# Substitutions in an antibody against a bacterial cupin

The target is a bacterial Cupin type-2 domain-containing protein: MELKHFPAVDAVTFDSDKVKGVSGRVLIGKDDGAGHFCMRLFEIEPGGYTPRHSHDWEHEMFFHQGEGEVLGNGAWNAVRPGSVIYMPGGEEHQIRNTGTTPLVVVCLVPSFAPEM

The starting antibody Fv is: VH: EVQLLESGGGLVQPGGSLRLSCAASGFSLGQYGASWVRQAPGKGLEWVSSIIAAWGIEYYADSVKGRFTISRDNSKNTLYLQMNSLRAEDTAVYYCARPKRVRNKKFGEFDVWGQGTTVTVSS VL: QAVLTQPASLSASPGASASLTCTLRSGISVGSYDIYWYQQKPGSPPQYLLRYYSDSSKQQGSGVPSRFSGSKDASANAGILLISGLQSEDEADYYCMIDHGNSSVFGGGTKLTVL

Folding the sequences together gives this model.
């Protein structure tokens, strides 16, 4: 059994022309013995955003903290604590923090997808 | 067997362009990311550019920003470096390198290297 | 000011030890970085040797002999590559590297001669 507290897990910070104010953590993945899916956590600063892109694998998302919007099916959709999303493979998506506090999302991907 | 194979080097005039390729086998570029590292004749190693795995975010050394573009074609498992506005100081052997997958790091050690391809920028 | 500084050359005898330094510039602390080491022989690409962060967080590269080891000297703000029991095939260029900001940064390299 692996038991962790997510703030103690090291994060990678992303900042480029395609991503702003995002840190990411692989919480549970291959190095922990997880062979079927990977659990990641992203923190997005106010005004921050993930890349706008698509890929072959799906996401399952749980919004833990903050308020923002998710691009899916060609439209922006509001999210708040407790929001859940299935994002199919091939669908263009992006997450943006439209609020004033950090937006914290747990994101699951299949084990064949890049963990970070 | 994990391998990287560079190609596309050659002689080019200052201000010219060249596109380098790096064919990967035995692993997925989409899962690892990839990097270009160069070495001028008689000089040390210089990191040029990386494309990281998850989001395909591109990073560039200051010396090449605005002139070089890293890209990949995951269907061909191939990394590219488009080099424009070439200068004499871009003369080097260009290596393709794989960052080892290190959890919760943007980069990591380069654990697999290609043989390199030589770019000469000269009048 | 270079981010990483290495001596240009170092000589040592077969069977002895060589201690190669990689000094970080002022304003960044060696304690905060993984220090990566690479060996390069003439005409060949570099090869990964090892990573050192701490005694509890380090990694030997595949096939790299245990006589290669990493450490840090905090008072000198430096990473250290120790090569014990020097052999003639250890004659090579050695590079350190760190991930700094959005870049991978190499030191200038040390040419090790085994006399």
């Amino acid at each position: 059994m692996e038991l962790k507290h997510f703030p103690a897990v090291d994060a990678v910070t992303f900042d480029s022309d395609k991503v702003k104010g995002v840190s990411g953590r692989v919480l549970i993945g291959k190095d922990d013995g997880a062979g079927h899916f990977c659990m990641r956590l992203f923190e997005i600063e106010p005004g921050g955003y993930t890349p706008r892109h698509s890929h072959d694998w799906e996401h399952e998302m749980f919004f833990h903290q903050g308020e923002g919007e998710v691009l899916g099916n060609g439209a922006w959709n509001a999210v708040r604590p407790g929001s859940v999303i299935y994002m199919p493979g091939g669908e263009e998506h992006q997450i943006r923090n439209t609020g004033t506090t950090p937006l914290v999302v747990v994101c699951l991907v299949p084990s064949f997808a890049p963990e970070m | 067997e994990v391998q990287l194979l560079e190609s596309g080097g050659g002689l080019v005039q200052p201000g010219g362009s060249l596109r380098l390729s790096c064919a990967a086998s035995g692993f997925s570029l989409g899962q690892y990311g990839a990097s270009w590292v160069r070495q001028a004749p008689g000089k040390g190693l210089e990191w040029v550019s990386s494309i990281i795995a998850a989001w395909g975010i591109e990073y560039y050394a200051d010396s090449v920003k605005g002139r070089f573009t890293i890209s990949r074609d995951n269907s061909k498992n191939t990394l590219y470096l488009q080099m424009n506005s070439l200068r004499a100081e871009d003369t080097a052997v260009y290596y393709c390198a794989r960052p080892k997958r290190v959890r919760n790091k943007k980069f990591g050690e380069f654990d697999v290297w290609g043989q390199g391809t030589t770019v000469t920028v000269s009048s | 000011q270079a981010v990483l500084t290495q001596p240009a050359s170092l000589s040592a005898s077969p069977g002895a030890s060589a201690s190669l330094t990689c000094t970080l510039r002022s304003g960044i602390s060696v304690g905060s970085y993984d220090i990566y080491w690479y060996q390069q022989k003439p005409g060949s690409p570099p090869q990964y040797l090892l990573r050192y962060y701490s005694d509890s967080s380090k990694q030997q590269g595949s096939g790299v002999p245990s006589r290669f080891s990493g450490s840090k000297d905090a008072s000198a703000n430096a990473g250290i590559l120790l090569i014990s029991g020097l052999q003639s095939e250890d004659e090579a260029d050695y590079y350190c590297m760190i991930d700094h900001g959005n870049s991978s940064v190499f030191g200038g390299g040390t040419k090790l001669t085994v006399l």

Nothing here was measured in the lab: the structures and the outcomes are all computed predictions.

## Design 1: H:A53→D, H:W55→Y, H:R101→K, H:R103→S

With H:A53→D, H:W55→Y, H:R101→K and H:R103→S, the antibody is expected to be a much weaker binder than the starting design. (H: and L: mark the heavy and light chains, target residues have no prefix, and each chain is numbered sequentially.)

In the starting design, H:W55 in the CDR-H2 loop lies against a largely hydrophobic patch of F14, V19, V22, F42, T50 and P51, while H:A53 grazes P114 and M116. In CDR-H3, H:R103 forms a salt bridge with D32, and H:R101 sits near the similarly charged K30. The variant cannot be placed reliably on the target, so the smaller ring and the missing positive charge are only suspects.

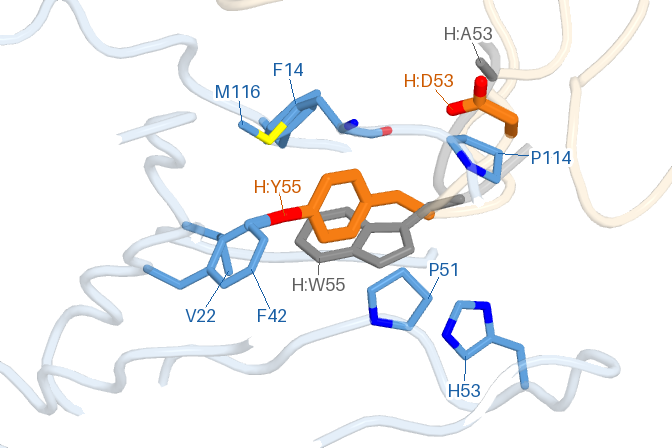
H:W55→Y and H:A53→D near F14, F42 and M116, with old side chains in gray, new ones in orange and target residues in blue. In every panel, a dashed line is a polar contact in that particular model; some don't hold up in repeat predictions, and the text doesn't count them.

## Design 2: H:W55→Y, H:E58→R, H:Y59→F, H:R101→Y

Combining H:W55→Y, H:E58→R, H:Y59→F and H:R101→Y is expected to give a much weaker binder, so the start remains the running best.

H:E58 and H:Y59 originally just brush K18 and D15. Arginine at H:58 could repel K18, and tyrosine at H:55 would cover less hydrophobic surface than tryptophan. Without a dependable model of the complex, neither idea can be checked.

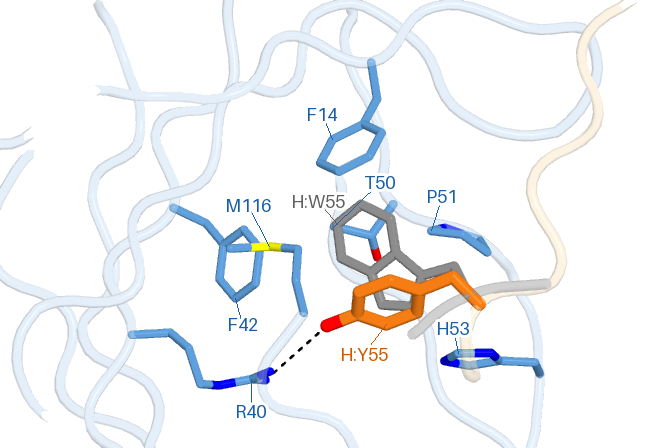
H:W55→Y among target residues F14, F42, T50 and P51.

## Design 3: H:I57→L

The single substitution H:I57→L is expected to make a stronger binder, and it becomes the running best.

Leucine rests against F14 and V19 just as isoleucine does. Elsewhere, H:Q31 in CDR-H1 gains a hydrogen bond to the backbone of A113, while H:W55 loses contact with V19 and V22. Moving the side chain's branch point may let the loop settle more comfortably, but the contacts offer no clear explanation.

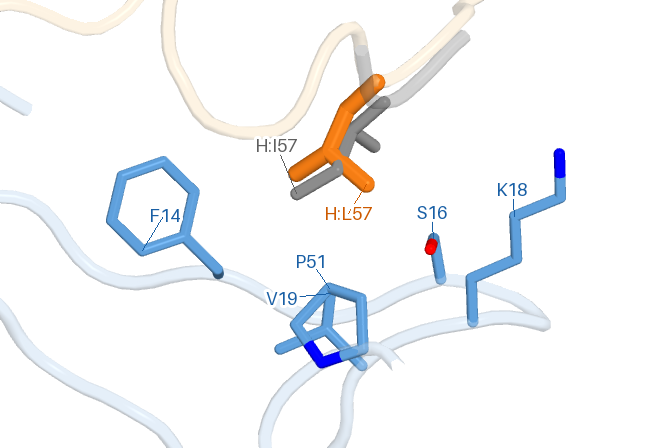
H:I57→L beside F14, S16, K18 and V19.

## Design 4: H:A54→F

Adding H:A54→F yields what is expected to be a weaker binder than the running best, so alanine stays.

Phenylalanine keeps alanine's contacts with F14 and M116 and also reaches F42. H:W55 regains V22, but H:Q31 loses its bond to A113. Extra hydrophobic contact is evidently not enough, perhaps because the bulky ring nudges the neighboring loops out of position.

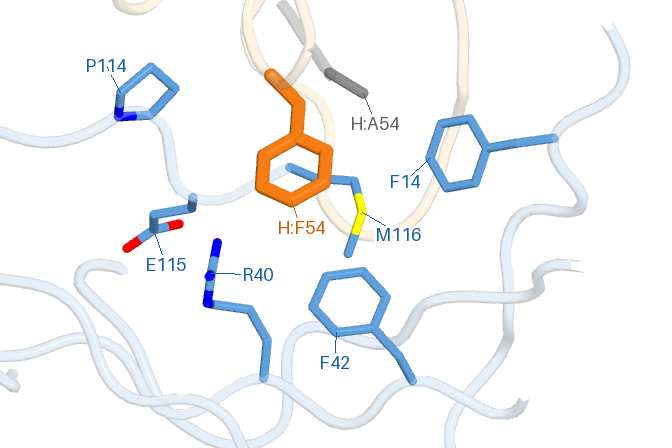
H:A54→F with F14, R40, F42 and M116.

## Design 5: H:Q31→R, H:A54→M, H:L57→Y, H:R103→Y

Together, H:Q31→R, H:A54→M, H:L57→Y and H:R103→Y are expected to produce a far weaker binder, and none is kept.

All four original residues touch the target. H:Q31 bonds to the backbone of F112 and A113, H:A54 and H:L57 lean on F14, and H:R103 pairs with D32. Tyrosine cannot replace that salt bridge, and larger side chains may crowd F14, though the new complex is too uncertain to tell.

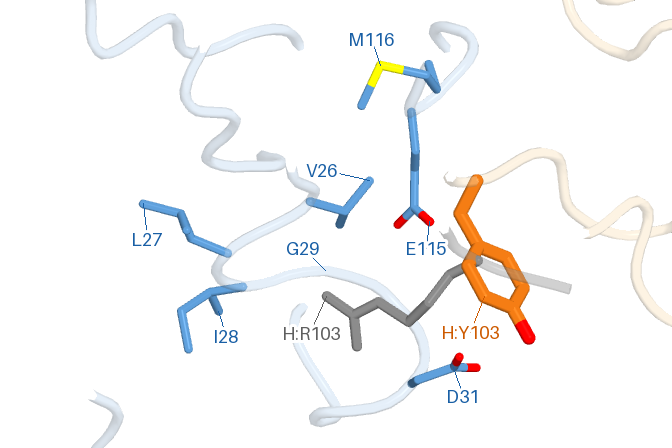
H:R103→Y near V26, D31 and E115.

## Design 6: H:A53→Y, H:A54→E, H:P99→I

The design carrying H:A53→Y, H:A54→E and H:P99→I is expected to be a stronger binder. All three substitutions join H:L57 in the running best.

Where alanine at H:54 touches F14 and M116, glutamate forms a salt bridge with R40, lies against H53, W57 and P114, and makes a backbone-to-backbone hydrogen bond with M116. An acid plausibly suits this spot because it answers the arginine's positive charge.

H:Y53 now covers F14 and M116, whereas H:99 has no lasting target contact before or after. Nearby, H:L57 trades V19 for S16 and K18, and H:E58 gains a salt bridge with K18. Hydrogen bonds from H:Q31 to A113 and from H:K106 to T13 are lost. The glutamate is an appealing explanation for the gain, but its effect is not isolated.

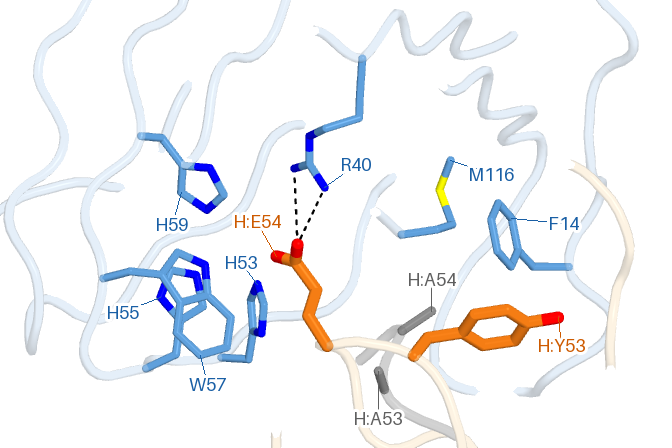
H:A54→E and H:A53→Y near F14, R40, H53 and M116, with the old binder laid onto the new pose.

## Design 7: H:Y53→R, H:E54→R, H:W55→G, H:R103→G

After H:Y53→R, H:E54→R, H:W55→G and H:R103→G, the antibody is expected to be a far weaker binder than the running best.

No trustworthy pose emerges, but the old contacts suggest reasons. Arginine at H:54 would face R40 with a like charge. The glycines remove both the tryptophan ring and the H:R103 side chain, which in the running best bridges to E115 as well as D32.

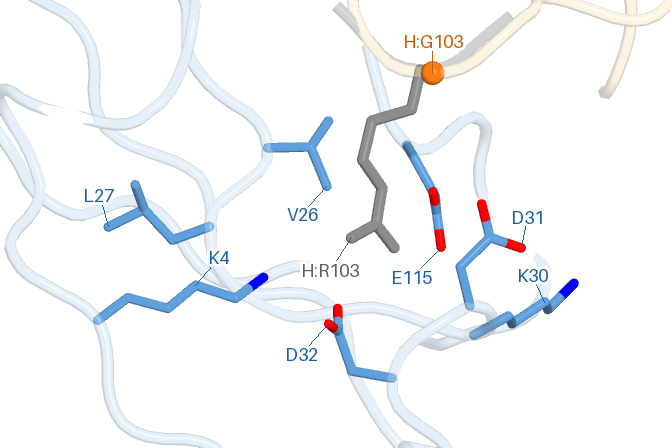
H:R103→G near V26, D32 and E115, with the variant laid onto the earlier design's pose.

## Design 8: H:E54→D, H:L57→I, H:R103→K, H:N104→W

H:E54→D, H:L57→I, H:R103→K and H:N104→W add up to what is expected to be a much weaker binder, leaving the running best unchanged.

Three of these look conservative, yet a shorter acid may not reach R40, lysine lacks arginine's broad charged tip, and isoleucine undoes design 3. The fourth puts a large ring in place of H:N104, which hydrogen-bonds to the backbone of D10 and V26. The variant's placement is uncertain, so the blame cannot be divided.

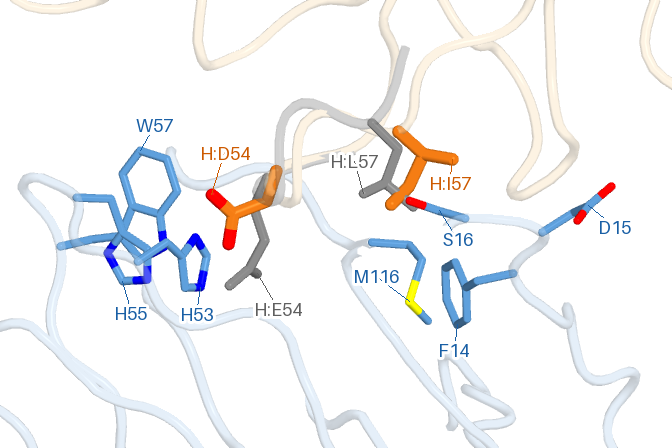
H:E54→D and H:L57→I with F14, S16, H53 and W57.

## Design 9: H:Y53→A, H:E54→L, H:W55→G, L:I28→L

This design makes H:Y53→A, H:E54→L, H:W55→G and L:I28→L. It is expected to be a much weaker binder and is set aside.

Leucine at H:54 keeps the backbone bond to M116 and touches F14, but gives up the R40 salt bridge. Glycine at H:55 only skims P51 and H53, losing tryptophan's hold on F14, F42 and T50. These two losses seem the likeliest causes. H:A53 touches P114 instead of F14 and M116, L:28 makes no steady contact either way, and L:N102 stops resting against D15.

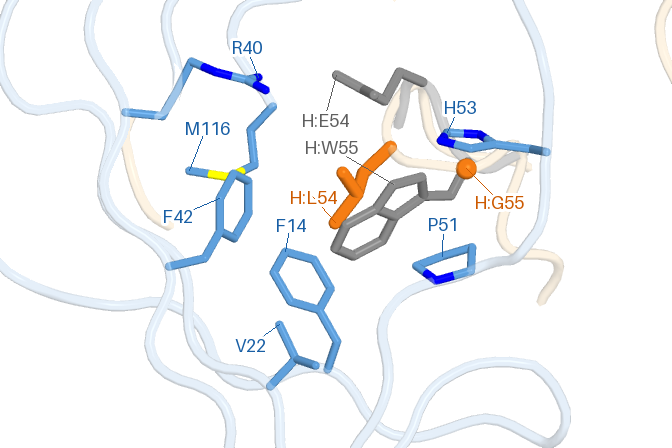
H:E54→L and H:W55→G among F14, R40, F42 and P51.

## Design 10: H:G30→H, H:Q31→M, H:W55→Y

With H:G30→H, H:Q31→M and H:W55→Y, a weaker binder is expected, and design 6 remains the running best.

Histidine at H:30 reaches W57 and P114, where glycine only grazes P114. Methionine at H:31 touches A113 and P114 but loses glutamine's hydrogen bond to F112. Tyrosine at H:55 retains F14, P51 and H53 while letting go of F42 and T50, and H:E54 loses its salt bridge, though it gains a hydrogen bond to H53. The new CDR-H1 packing apparently cannot make up for these losses.

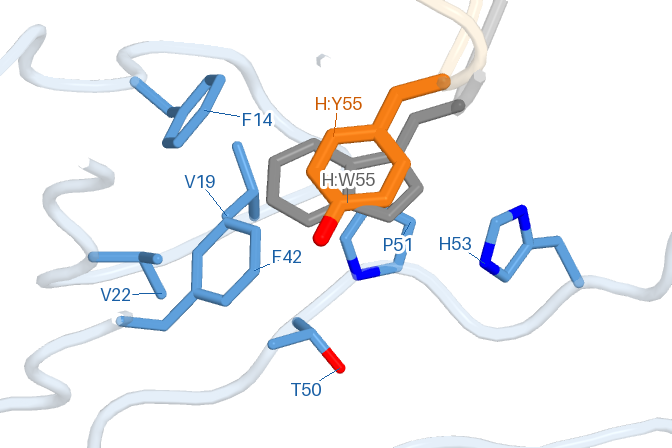
H:W55→Y with F14, F42, T50, P51 and H53.

## Design 11: H:G30→F, H:Y53→A, H:E54→F, H:W55→G

Introducing H:G30→F, H:Y53→A, H:E54→F and H:W55→G is expected to leave a far weaker binder, so the running best stands.

The antibody shifts on the target, and none of the four new residues holds a steady contact. H:L57 also comes away from F14 and S16. As in design 9, the glutamate and tryptophan are removed together, which suggests that this pair anchors CDR-H2.

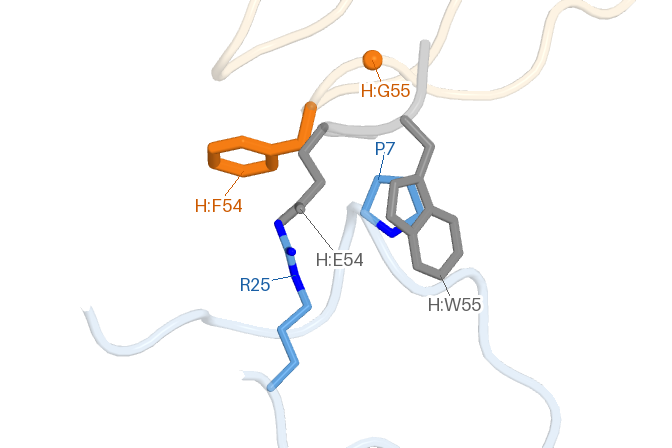
H:E54→F and H:W55→G with P7 and R25, the old binder laid onto the new pose.

## Design 12: H:G30→F, H:A34→M, H:Y53→A, H:K106→L

The combination of H:G30→F, H:A34→M, H:Y53→A and H:K106→L is expected to be a stronger binder, and all four enter the running best.

Phenylalanine gives H:30 an aromatic surface to lay against W57. Leucine at H:106 meets F14, where lysine only brushes V12, T13 and D15. H:A53 gives up tyrosine's contacts for P114, and H:34 still has no stable target contact. Meanwhile H:I52 picks up F14, H:W55 reaches V22, and H:R101 bonds to the backbone of M116.

Better hydrophobic coverage is a reasonable reading, although no one substitution can claim the gain. Two of the four also appear in design 11, a reminder that a poor combination does not condemn each of its members.

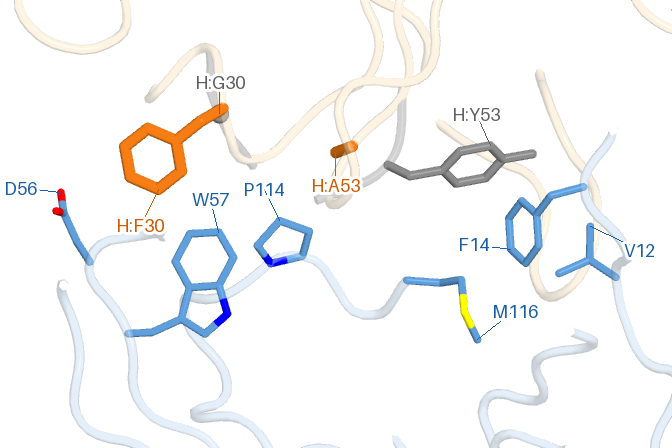
H:Y53→A and H:G30→F near F14, W57, P114 and M116.

## Design 13: H:F30→L

With H:F30→L, the antibody is expected to bind about as well as the running best, which keeps its phenylalanine.

Both side chains sit against W57. This contact seems to need some hydrophobic bulk without requiring an aromatic ring.

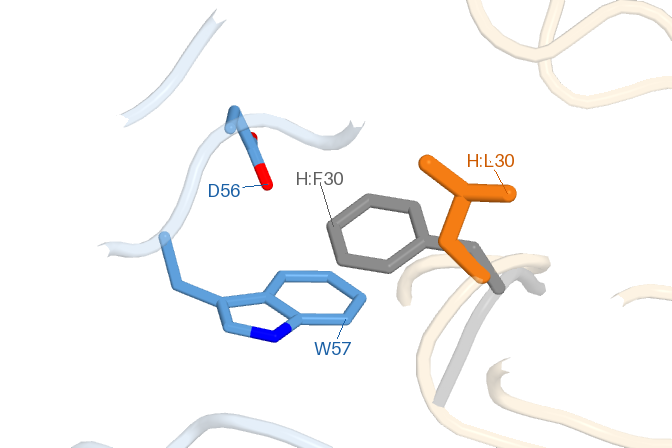
H:F30→L beside D56 and W57.

## Design 14: H:G56→L, H:R103→K, H:N104→E

The substitutions H:G56→L, H:R103→K and H:N104→E are expected to make a weaker binder and are not carried forward.

Lysine at H:103 loses the V26 contact and the salt bridges with D32 and E115, while staying near the positive K4. Glutamate at H:104 still touches D10 but loses both hydrogen bonds to the target's backbone, probably because it lacks asparagine's amide donor. H:L56 hardly reaches K18, much like glycine, and H:R101 loses its bond to M116.

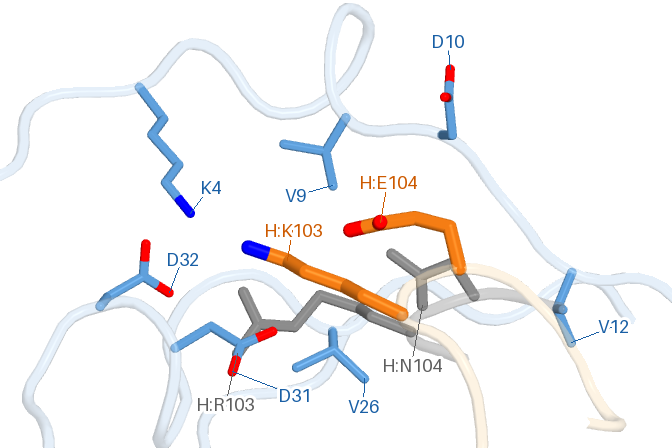
H:N104→E and H:R103→K near K4, D10, V26 and D32.

## What this target wants from a binder

Design 12 is the overall best and is expected to be a much stronger binder than the start. It carries H:G30→F, H:A34→M, H:A54→E, H:I57→L, H:P99→I and H:K106→L.

Its sequence is: VH: EVQLLESGGGLVQPGGSLRLSCAASGFSLFQYGMSWVRQAPGKGLEWVSSIIAEWGLEYYADSVKGRFTISRDNSKNTLYLQMNSLRAEDTAVYYCARIKRVRNKLFGEFDVWGQGTTVTVSS VL: QAVLTQPASLSASPGASASLTCTLRSGISVGSYDIYWYQQKPGSPPQYLLRYYSDSSKQQGSGVPSRFSGSKDASANAGILLISGLQSEDEADYYCMIDHGNSSVFGGGTKLTVL

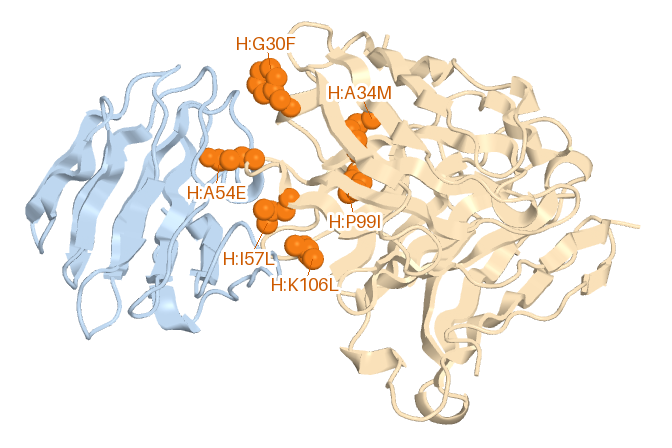
The final complex, with the target in pale blue, the binder in pale orange and side chains that differ from the start as orange spheres.

The predictions favor a hydrophobic cluster around F14. Tryptophan at H:55 spans the patch out to F42 and P51, supported by H:I52, H:L106 and H:L57, where leucine is preferred to isoleucine. At H:30, either phenylalanine or leucine can cover W57.

Around that cluster, they favor matched polar partners: glutamate at H:54 for R40, glutamate at H:58 for K18, and arginine at H:103 for D32 and E115. The amides H:Q31 and H:N104 bond to the target's backbone, and L:N102 bonds to D15. Any contribution from H:M34 or H:I99 is unexplained by the contacts.

They disfavor phenylalanine at H:54, and every design that shrinks H:W55 or replaces H:E54, H:R103 or H:N104 is expected to be a weaker binder. Those substitutions always come in groups, so their individual costs are uncertain, but the predictions favor keeping all four residues, even over close chemical relatives.